# Varying a nanobody against a Bacillales enoyl-CoA hydratase

The target is enoyl-CoA hydratase/2-(1,2-epoxy-1,2-dihydrophenyl)acetyl-CoA isomerase from Bacillales.

Target sequence: MRVTDTLKVNYDLIEGIAVITLNSVETLNALDSELIYELNQVLDKIENDSKVKIVLVTGKGKAFSAGGNVKRMGDRTTLETIEIMSHATRVITRITEMKKVFISAVNGYAMGAGFSLALACDIIVAQKNAKFGLSFINVGLVPDCGLLHFLPKIVGPWKAKELIFSGAVITAEEAFQYRIVNRLVEENEALSEGLEFAKKLAVEPLQAMTLVKTIIESSKNLDIKGTMQYETLAQSVLQQTTDHKEGLQAFKEKRSPIFTGR

Starting nanobody: QVQLQESGGGLVQAGGSLRLSCTTSGFTFSNIILSWFRQAPGEEREFVGAIDGDDGSAYYADSVKGRFTISRDNAKNTFYLQMNSLKTEDTAVYYCAAYVITLLAFGDLAYWGQGTQVTVSS

Backbone model:
Amino acid sequence: MRVTDTLKVNYDLIEGIAVITLNSVETLNALDSELIYELNQVLDKIENDSKVKIVLVTGKGKAFSAGGNVKRMGDRTTLETIEIMSHATRVITRITEMKKVFISAVNGYAMGAGFSLALACDIIVAQKNAKFGLSFINVGLVPDCGLLHFLPKIVGPWKAKELIFSGAVITAEEAFQYRIVNRLVEENEALSEGLEFAKKLAVEPLQAMTLVKTIIESSKNLDIKGTMQYETLAQSVLQQTTDHKEGLQAFKEKRSPIFTGR
Amino acid sequence: QVQLQESGGGLVQAGGSLRLSCTTSGFTFSNIILSWFRQAPGEEREFVGAIDGDDGSAYYADSVKGRFTISRDNAKNTFYLQMNSLKTEDTAVYYCAAYVITLLAFGDLAYWGQGTQVTVSS
Repeated sequence: MRVTDTLKVNYDLIEGIAVITLNSVETLNALDSELIYELNQVLDKIENDSKVKIVLVTGKGKAFSAGGNVKRMGDRTTLETIEIMSHATRVITRITEMKKVFISAVNGYAMGAGFSLALACDIIVAQKNAKFGLSFINVGLVPDCGLLHFLPKIVGPWKAKELIFSGAVITAEEAFQYRIVNRLVEENEALSEGLEFAKKLAVEPLQAMTLVKTIIESSKNLDIKGTMQYETLAQSVLQQTTDHKEGLQAFKEKRSPIFTGR
Repeated sequence: QVQLQESGGGLVQAGGSLRLSCTTSGFTFSNIILSWFRQAPGEEREFVGAIDGDDGSAYYADSVKGRFTISRDNAKNTFYLQMNSLKTEDTAVYYCAAYVITLLAFGDLAYWGQGTQVTVSS
């Protein structure tokens, strides 16, 4: 870690929402070693913090993230590249596996591995001027940081190949049409609309929500019987929670439930 | 040949205004994000603001927000930094830098101008 006091990743906890802001505007939030390490440190703080209900990831400036930092790419050995990439891929696997719901609020360009970072989140909110780039081919590289896992499952393998082979830069409207983006919002509203949506989710039964995420992610490696067995066990555990009991009582009393994540 | 050239620097009194130009050549104008940076002697380079060459939308550092405006003139291949309500702490060499959108997987691939001096006297 550098000795300087410049932070490339800001973290704020606002009413149970962990807001992670990529804050290297001079590099368009490039996923360099310093930003990746700071992001892993923020994830360390979030992972076991019960005050964190929902996680929101956004960028500052003209980009969400411009992706990998090529400036150092030609100077690295194979072993150095593997080590740097392992830290970046660890961010991706942590987001997909953590028992927290992640929302990406895409405020601008989400390019290369920056697109992969947005796709690693559970829900994507994008403002209308955002763009999503698959420019790996322009420098003779493949998509990385999980893009080849995520994108074909969303748009199908043939559309994914077309976009990747052509080095496409797609608009937020196209990404919404392709079901990549869950919610399309007005310019400059990605953070505010993402935060509003996060607050709506934060009052829901968080244990049930995180089990839904976990089972969806696990089902990729299960058949229908294995998936239904996981659902059955999760349901059996959830029936013992305080939130389930509150949900039933609120229904009987014709009132809104107050969920506590227990 | 890709080139960026700043001009319009000079000496100005505090509270005054100055407009810098960044003339571009060798770019598809709508295919870049143009950023302004500044560097005072003995300090690190500081981000000032950026503009999307495609849609003209801009973003500013908090230190200059409301005082500085970035604009573009596509017909002249020129970007502008309008600096109003100048303060002595705005004294610096100002640089423009261009990021090519189709290479943005690589966010520090910028082409840089050579800089222009702005001096704000009290």

All structures and binding effects here are computed predictions rather than experimental measurements.

## Trial 1: D52Q/L104W/F106I

In the binder's CDR2, D52 hydrogen-bonds to target Y109. In CDR3, L104 touches target L28, Y109 and M111, while F106 rests against V70, V139 and L141.

The D52Q/L104W/F106I change is predicted to hurt binding, so the starting design stays. No reliable pose emerges, and the three effects cannot be separated.

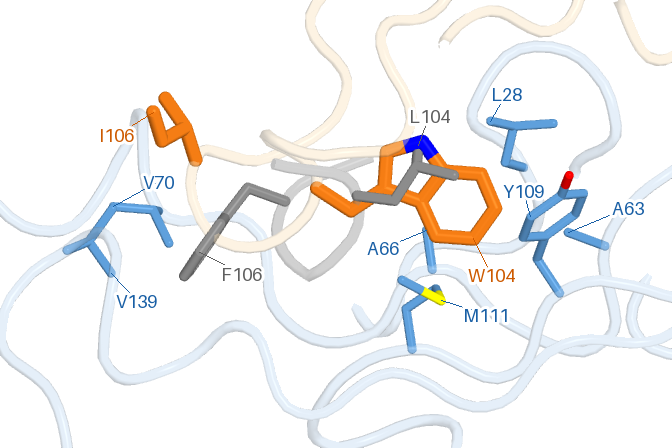
L104W and F106I, with old side chains gray, new ones orange and target residues, including L28, V70 and M111, blue. These views use one predicted model apiece and draw its polar contacts as dashes; the text goes by what most predictions agree on, which may be fewer bonds.

## Trial 2: D52I/D55E

D52I replaces the binder's hydrogen-bonding partner for target Y109. D55E lengthens a CDR2 acid near the target's acidic E187.

Following D52I/D55E, the binder is expected to hold the target far less tightly. Its placement is uncertain, but isoleucine cannot make that hydrogen bond, and glutamate keeps the potentially repulsive charge.

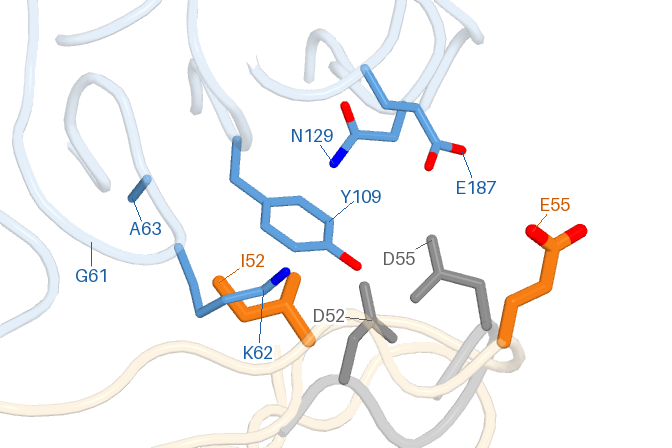
D52I/D55E laid onto the earlier pose, near target Y109 and E187.

## Trial 3: Y99F/L104F/G107R

In CDR3, Y99 hydrogen-bonds to the backbone of target E26 and, like L104, touches target L28. Binder G107 only grazes target T27, A30, A66 and G68.

Adding Y99F/L104F/G107R should make binding much weaker. There is no dependable pose to inspect, though arginine may be hard to fit where glycine sits so near the target's loops.

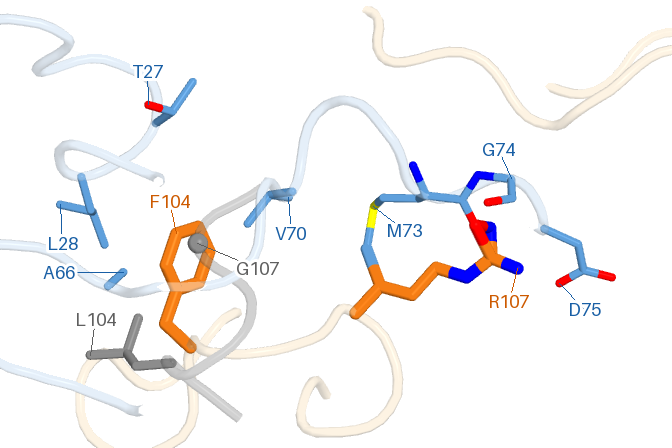
L104F and G107R with target residues including T27, L28 and A66.

## Trial 4: D52K

This substitution reverses the charge of binder D52, which lies against target Y109 and hydrogen-bonds to it.

Predicted affinity following D52K turns out far lower, leaving the starting design ahead. The new contacts are unresolved. Lysine probably disrupts the Y109 bond and may be repelled by the target's nearby K62 and K131.

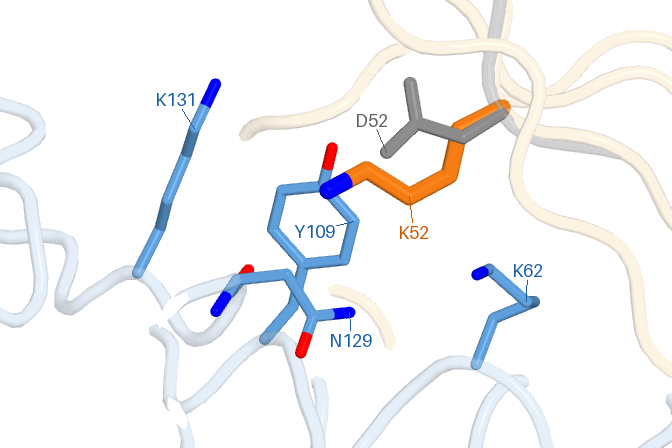
D52K laid onto the earlier pose, among target K62, Y109, N129 and K131.

## Trial 5: A105V

A105, in CDR3, makes backbone-to-backbone hydrogen bonds with target A66 and G68.

The A105V change helps predicted binding and is carried forward. Valine keeps the G68 bond, though not the one to A66, and reaches target S135 and F136. Binder F106 gains contact with target G68 and N69, and G107 gains a backbone bond to G68, while L104 leaves target Y109. The branched side chain likely fills space that alanine leaves empty.

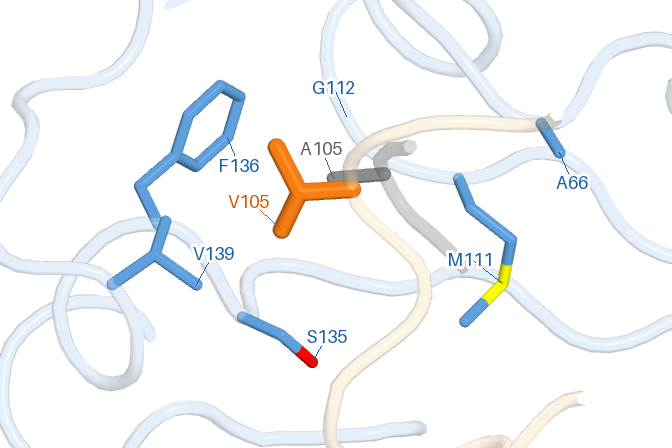
A105V with target residues including A66, S135 and F136.

## Trial 6: I101Y/T102I/D108M

In CDR3, I101 touches target Y109 and V169, and T102's backbone bonds to target S135 and N138. Binder D108 hydrogen-bonds to target N69 and the backbone of V70 and K71.

Following I101Y/T102I/D108M, the binder is predicted to bind far less tightly than the A105V design. No pose is trustworthy, but losing aspartate's hydrogen-bond acceptors is one plausible cost.

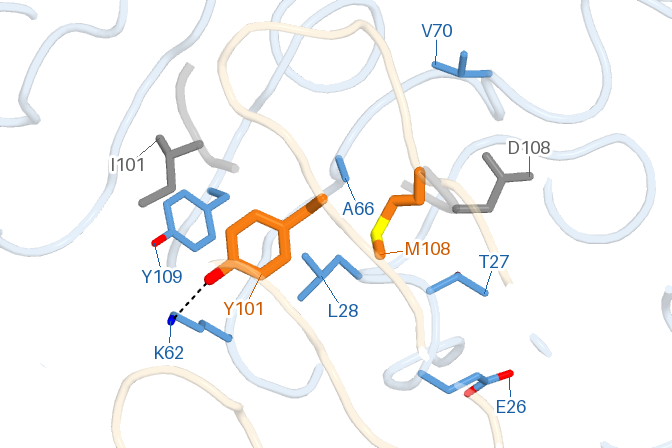
D108M and I101Y with target residues including V70 and Y109.

## Trial 7: A110R

A110, late in CDR3, has no lasting contact with the target.

Adding A110R to the best design so far should weaken binding, so it is set aside. Arginine finds no steady partner either. Binder D52 and D55 gain salt bridges to target K62, while Y59 loses target K60 and G61, and I101 loses target V169. These mixed shifts do not clearly explain the result.

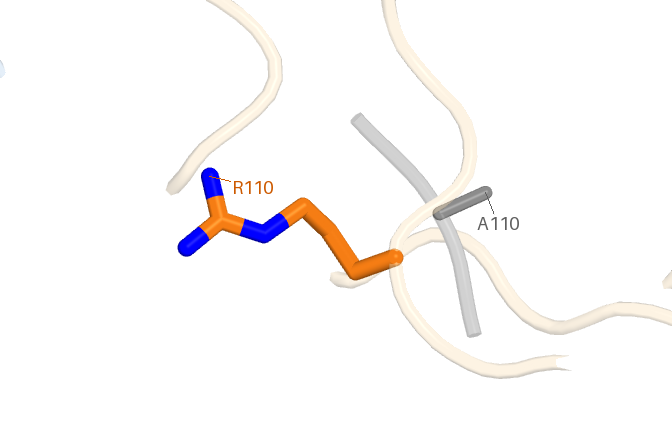
A110R, with no target residue close enough to draw.

## Trial 8: D108E

Binder D108 hydrogen-bonds to the target loop spanning N69 to K71. Glutamate carries the same charge on a chain one carbon longer.

Computed affinity following D108E turns out lower. E108 keeps the N69 bond but loses those to the V70 and K71 backbone, and approaches the target's acidic D32. Binder F106 also loses target V139. The longer side chain seems to overshoot a site that suits aspartate.

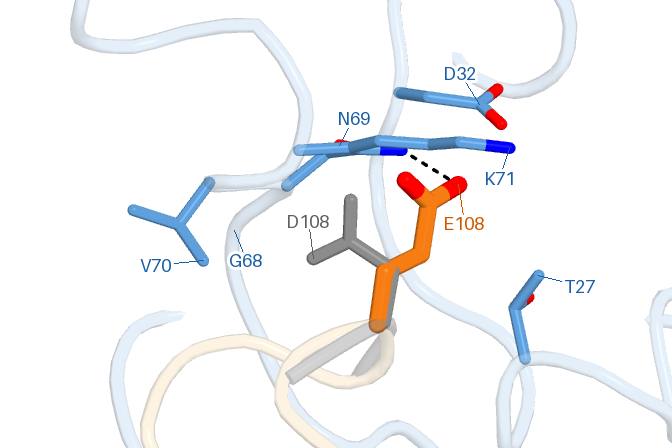
D108E near target D32, N69, V70 and K71.

## Trial 9: Y99H/T102E/F106L

Binder Y99 contacts target E26 and L28, and T102 bonds to target S135 and N138. F106 lies against a largely hydrophobic target patch including V70, M73, V139 and L141.

The Y99H/T102E/F106L change is modelled to hurt binding. H99 loses the E26 bond, E102 loses the S135 bond, and binder D108 no longer bonds to target N69. L106 gains backbone bonds to N69 and V70 but misses V139 and L141, so leucine may be too small to span the patch.

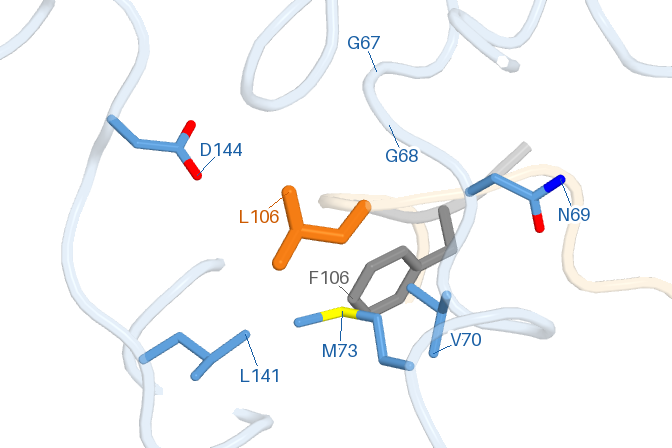
F106L with target residues including V70, M73 and L141.

## Trial 10: F29V/I32L/Y99H

F29 and I32, in CDR1, make no persistent target contact. Binder Y99 touches target L28 and bonds to the E26 backbone.

Following F29V/I32L/Y99H, the binder is predicted to bind more tightly, and all three substitutions join A105V. V29 and L32 still lack steady contacts, and H99 keeps L28 without the E26 bond. That bond appears dispensable, but the contacts do not explain the gain or show which substitution provides it.

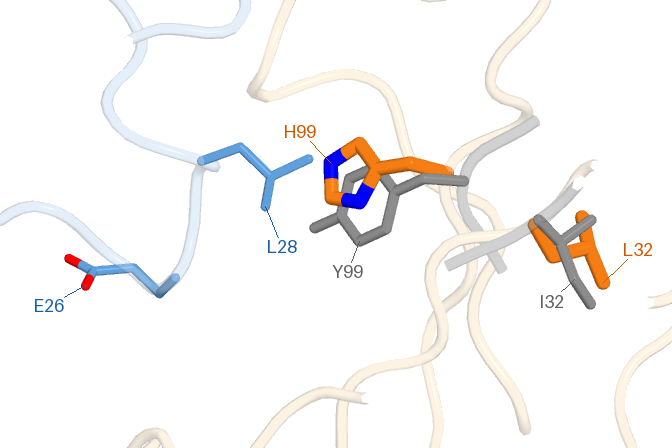
Y99H and I32L with target E26 and L28.

## Trial 11: A58Q/V105H

A58, in CDR2, just brushes target K62. Binder V105 nestles against target S135, F136 and V139.

Adding A58Q/V105H should make binding far weaker. With no reliable pose the cause is uncertain, but a site that suits valine may not accept a larger, more polar ring.

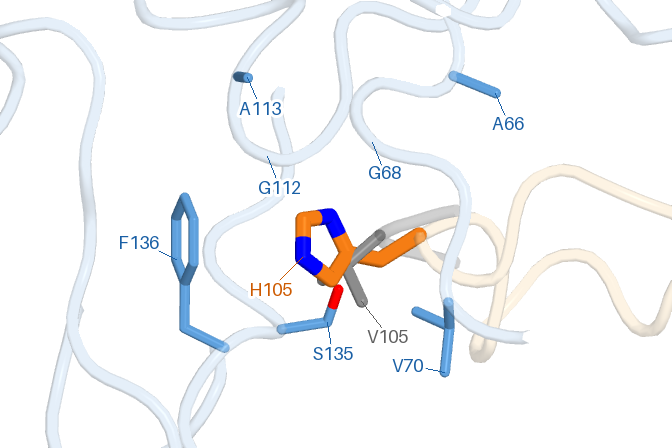
V105H with target residues including G68, S135 and F136.

## Trial 12: T102H/L104S/F106Q

Binder T102 bonds to target S135 and N138. L104 touches target L28, A66 and M111, and F106 covers target V70, M73 and L141.

Predicted affinity following T102H/L104S/F106Q turns out much lower. H102 touches target K131, S104 makes only glancing contact, and Q106 hydrogen-bonds to S135. Binder V105 and G107 lose their backbone bonds to target G68. Replacing hydrophobic anchors with polar groups probably unseats the loop.

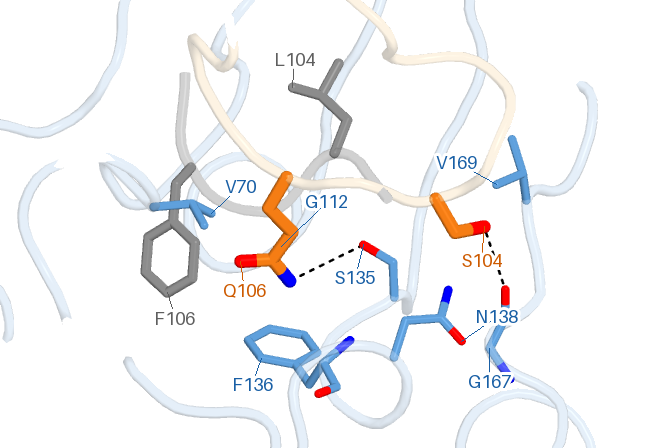
F106Q and L104S with target residues including V70, S135 and N138.

## Trial 13: I101F/V105Y/G107W

Binder I101 touches target Y109 and V169, V105 sits against target S135, F136 and V139, and G107 bonds to the backbone of target A66 and G68.

The I101F/V105Y/G107W change is predicted to hurt binding severely. The binder shifts: F101 meets target Y109 and M111, Y105 scarcely reaches S135, and W107 lies on target K71. Despite some new contacts elsewhere, binder T102 loses its bonds to target S135 and N138. The rings together seem too bulky for the original fit.

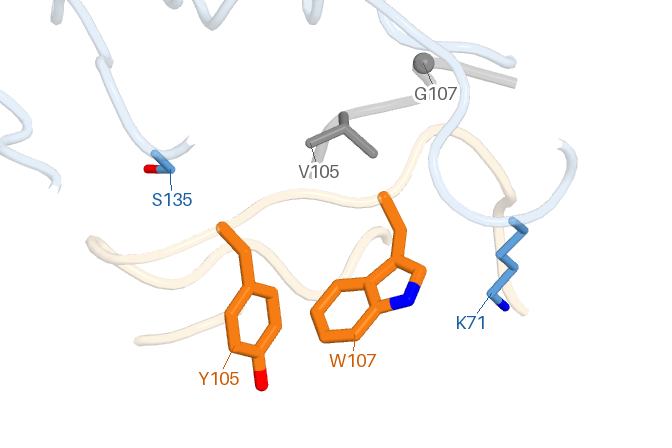
V105Y and G107W near target K71 and S135, with the old binder laid onto the new pose.

## Trial 14: L104M/A110R

Binder L104 rests on target L28, A66 and M111, while A110 has no stable partner.

Following L104M/A110R, the binder is expected to bind more tightly, making this the best design so far. Flexible, hydrophobic M104 keeps leucine's partners, and R110 hydrogen-bonds to the backbone of target E26. Since A110R alone fares worse in trial 7, either methionine supplies the gain or arginine's value depends on the surrounding substitutions.

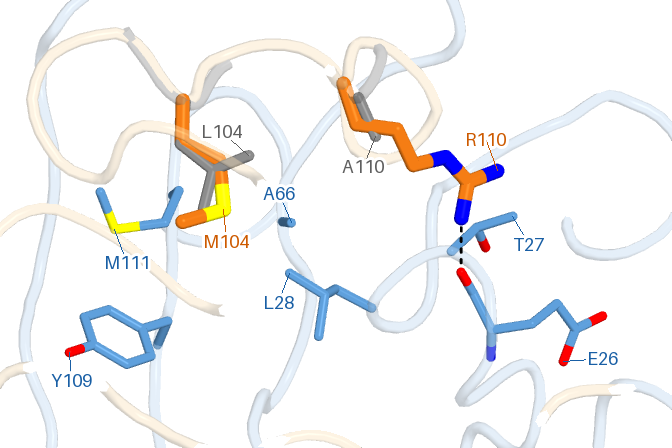
L104M/A110R with target residues including E26, L28, A66 and M111.

## Trial 15: D55S/R110E

Binder D55 sits near the like-charged target E187, and R110 bonds to the backbone of target E26.

Adding D55S/R110E should make binding much weaker, so neither is kept. Neither new residue holds a steady contact. Losing the arginine bond and placing an acid near E26 may outweigh any relief from repulsion at E187.

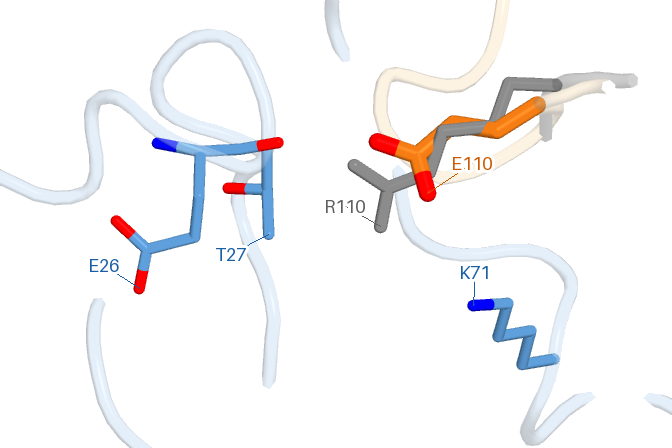
R110E with target E26, T27 and K71.

## The best design and what the target favors

The best design overall carries F29V/I32L/Y99H/L104M/A105V/A110R. It has a confidently modelled interface and is predicted to bind far better than the start.

Final sequence: QVQLQESGGGLVQAGGSLRLSCTTSGFTVSNLILSWFRQAPGEEREFVGAIDGDDGSAYYADSVKGRFTISRDNAKNTFYLQMNSLKTEDTAVYYCAAHVITLMVFGDLRYWGQGTQVTVSS

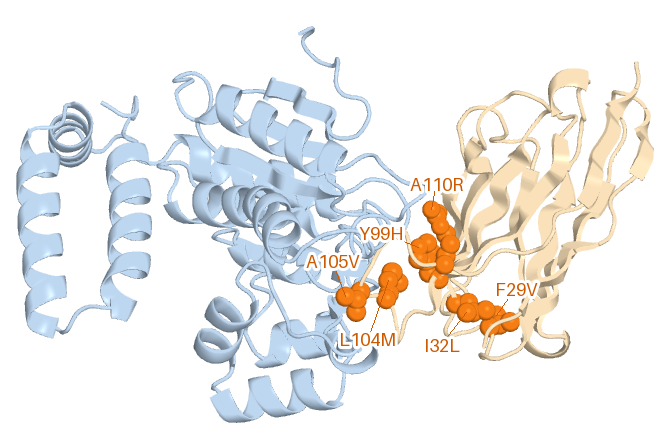
The final complex, with the target pale blue, the binder pale orange and side chains that differ from the start as orange spheres.

The predictions favor a CDR3 that hydrogen-bonds through its backbone to target A66, G68, S135 and N138 and presents hydrophobic side chains of fitting size. That means methionine or leucine at 104, valine at 105 against target F136 and V139, and phenylalanine at 106 over target V70, M73 and L141. Glycine at 107 probably lets the loop lie close.

Around this core, they favor aspartate at binder 52 for target Y109, and at binder 108 for the target's N69 to K71 loop. Binder H99 and R110 suit the final combination, though neither is shown to help alone. Variants fare worse with lysine at 52 or glutamate at 108, as do combinations that put bulky residues at 105 and 107, polar ones at 104 and 106, or an acid at 110.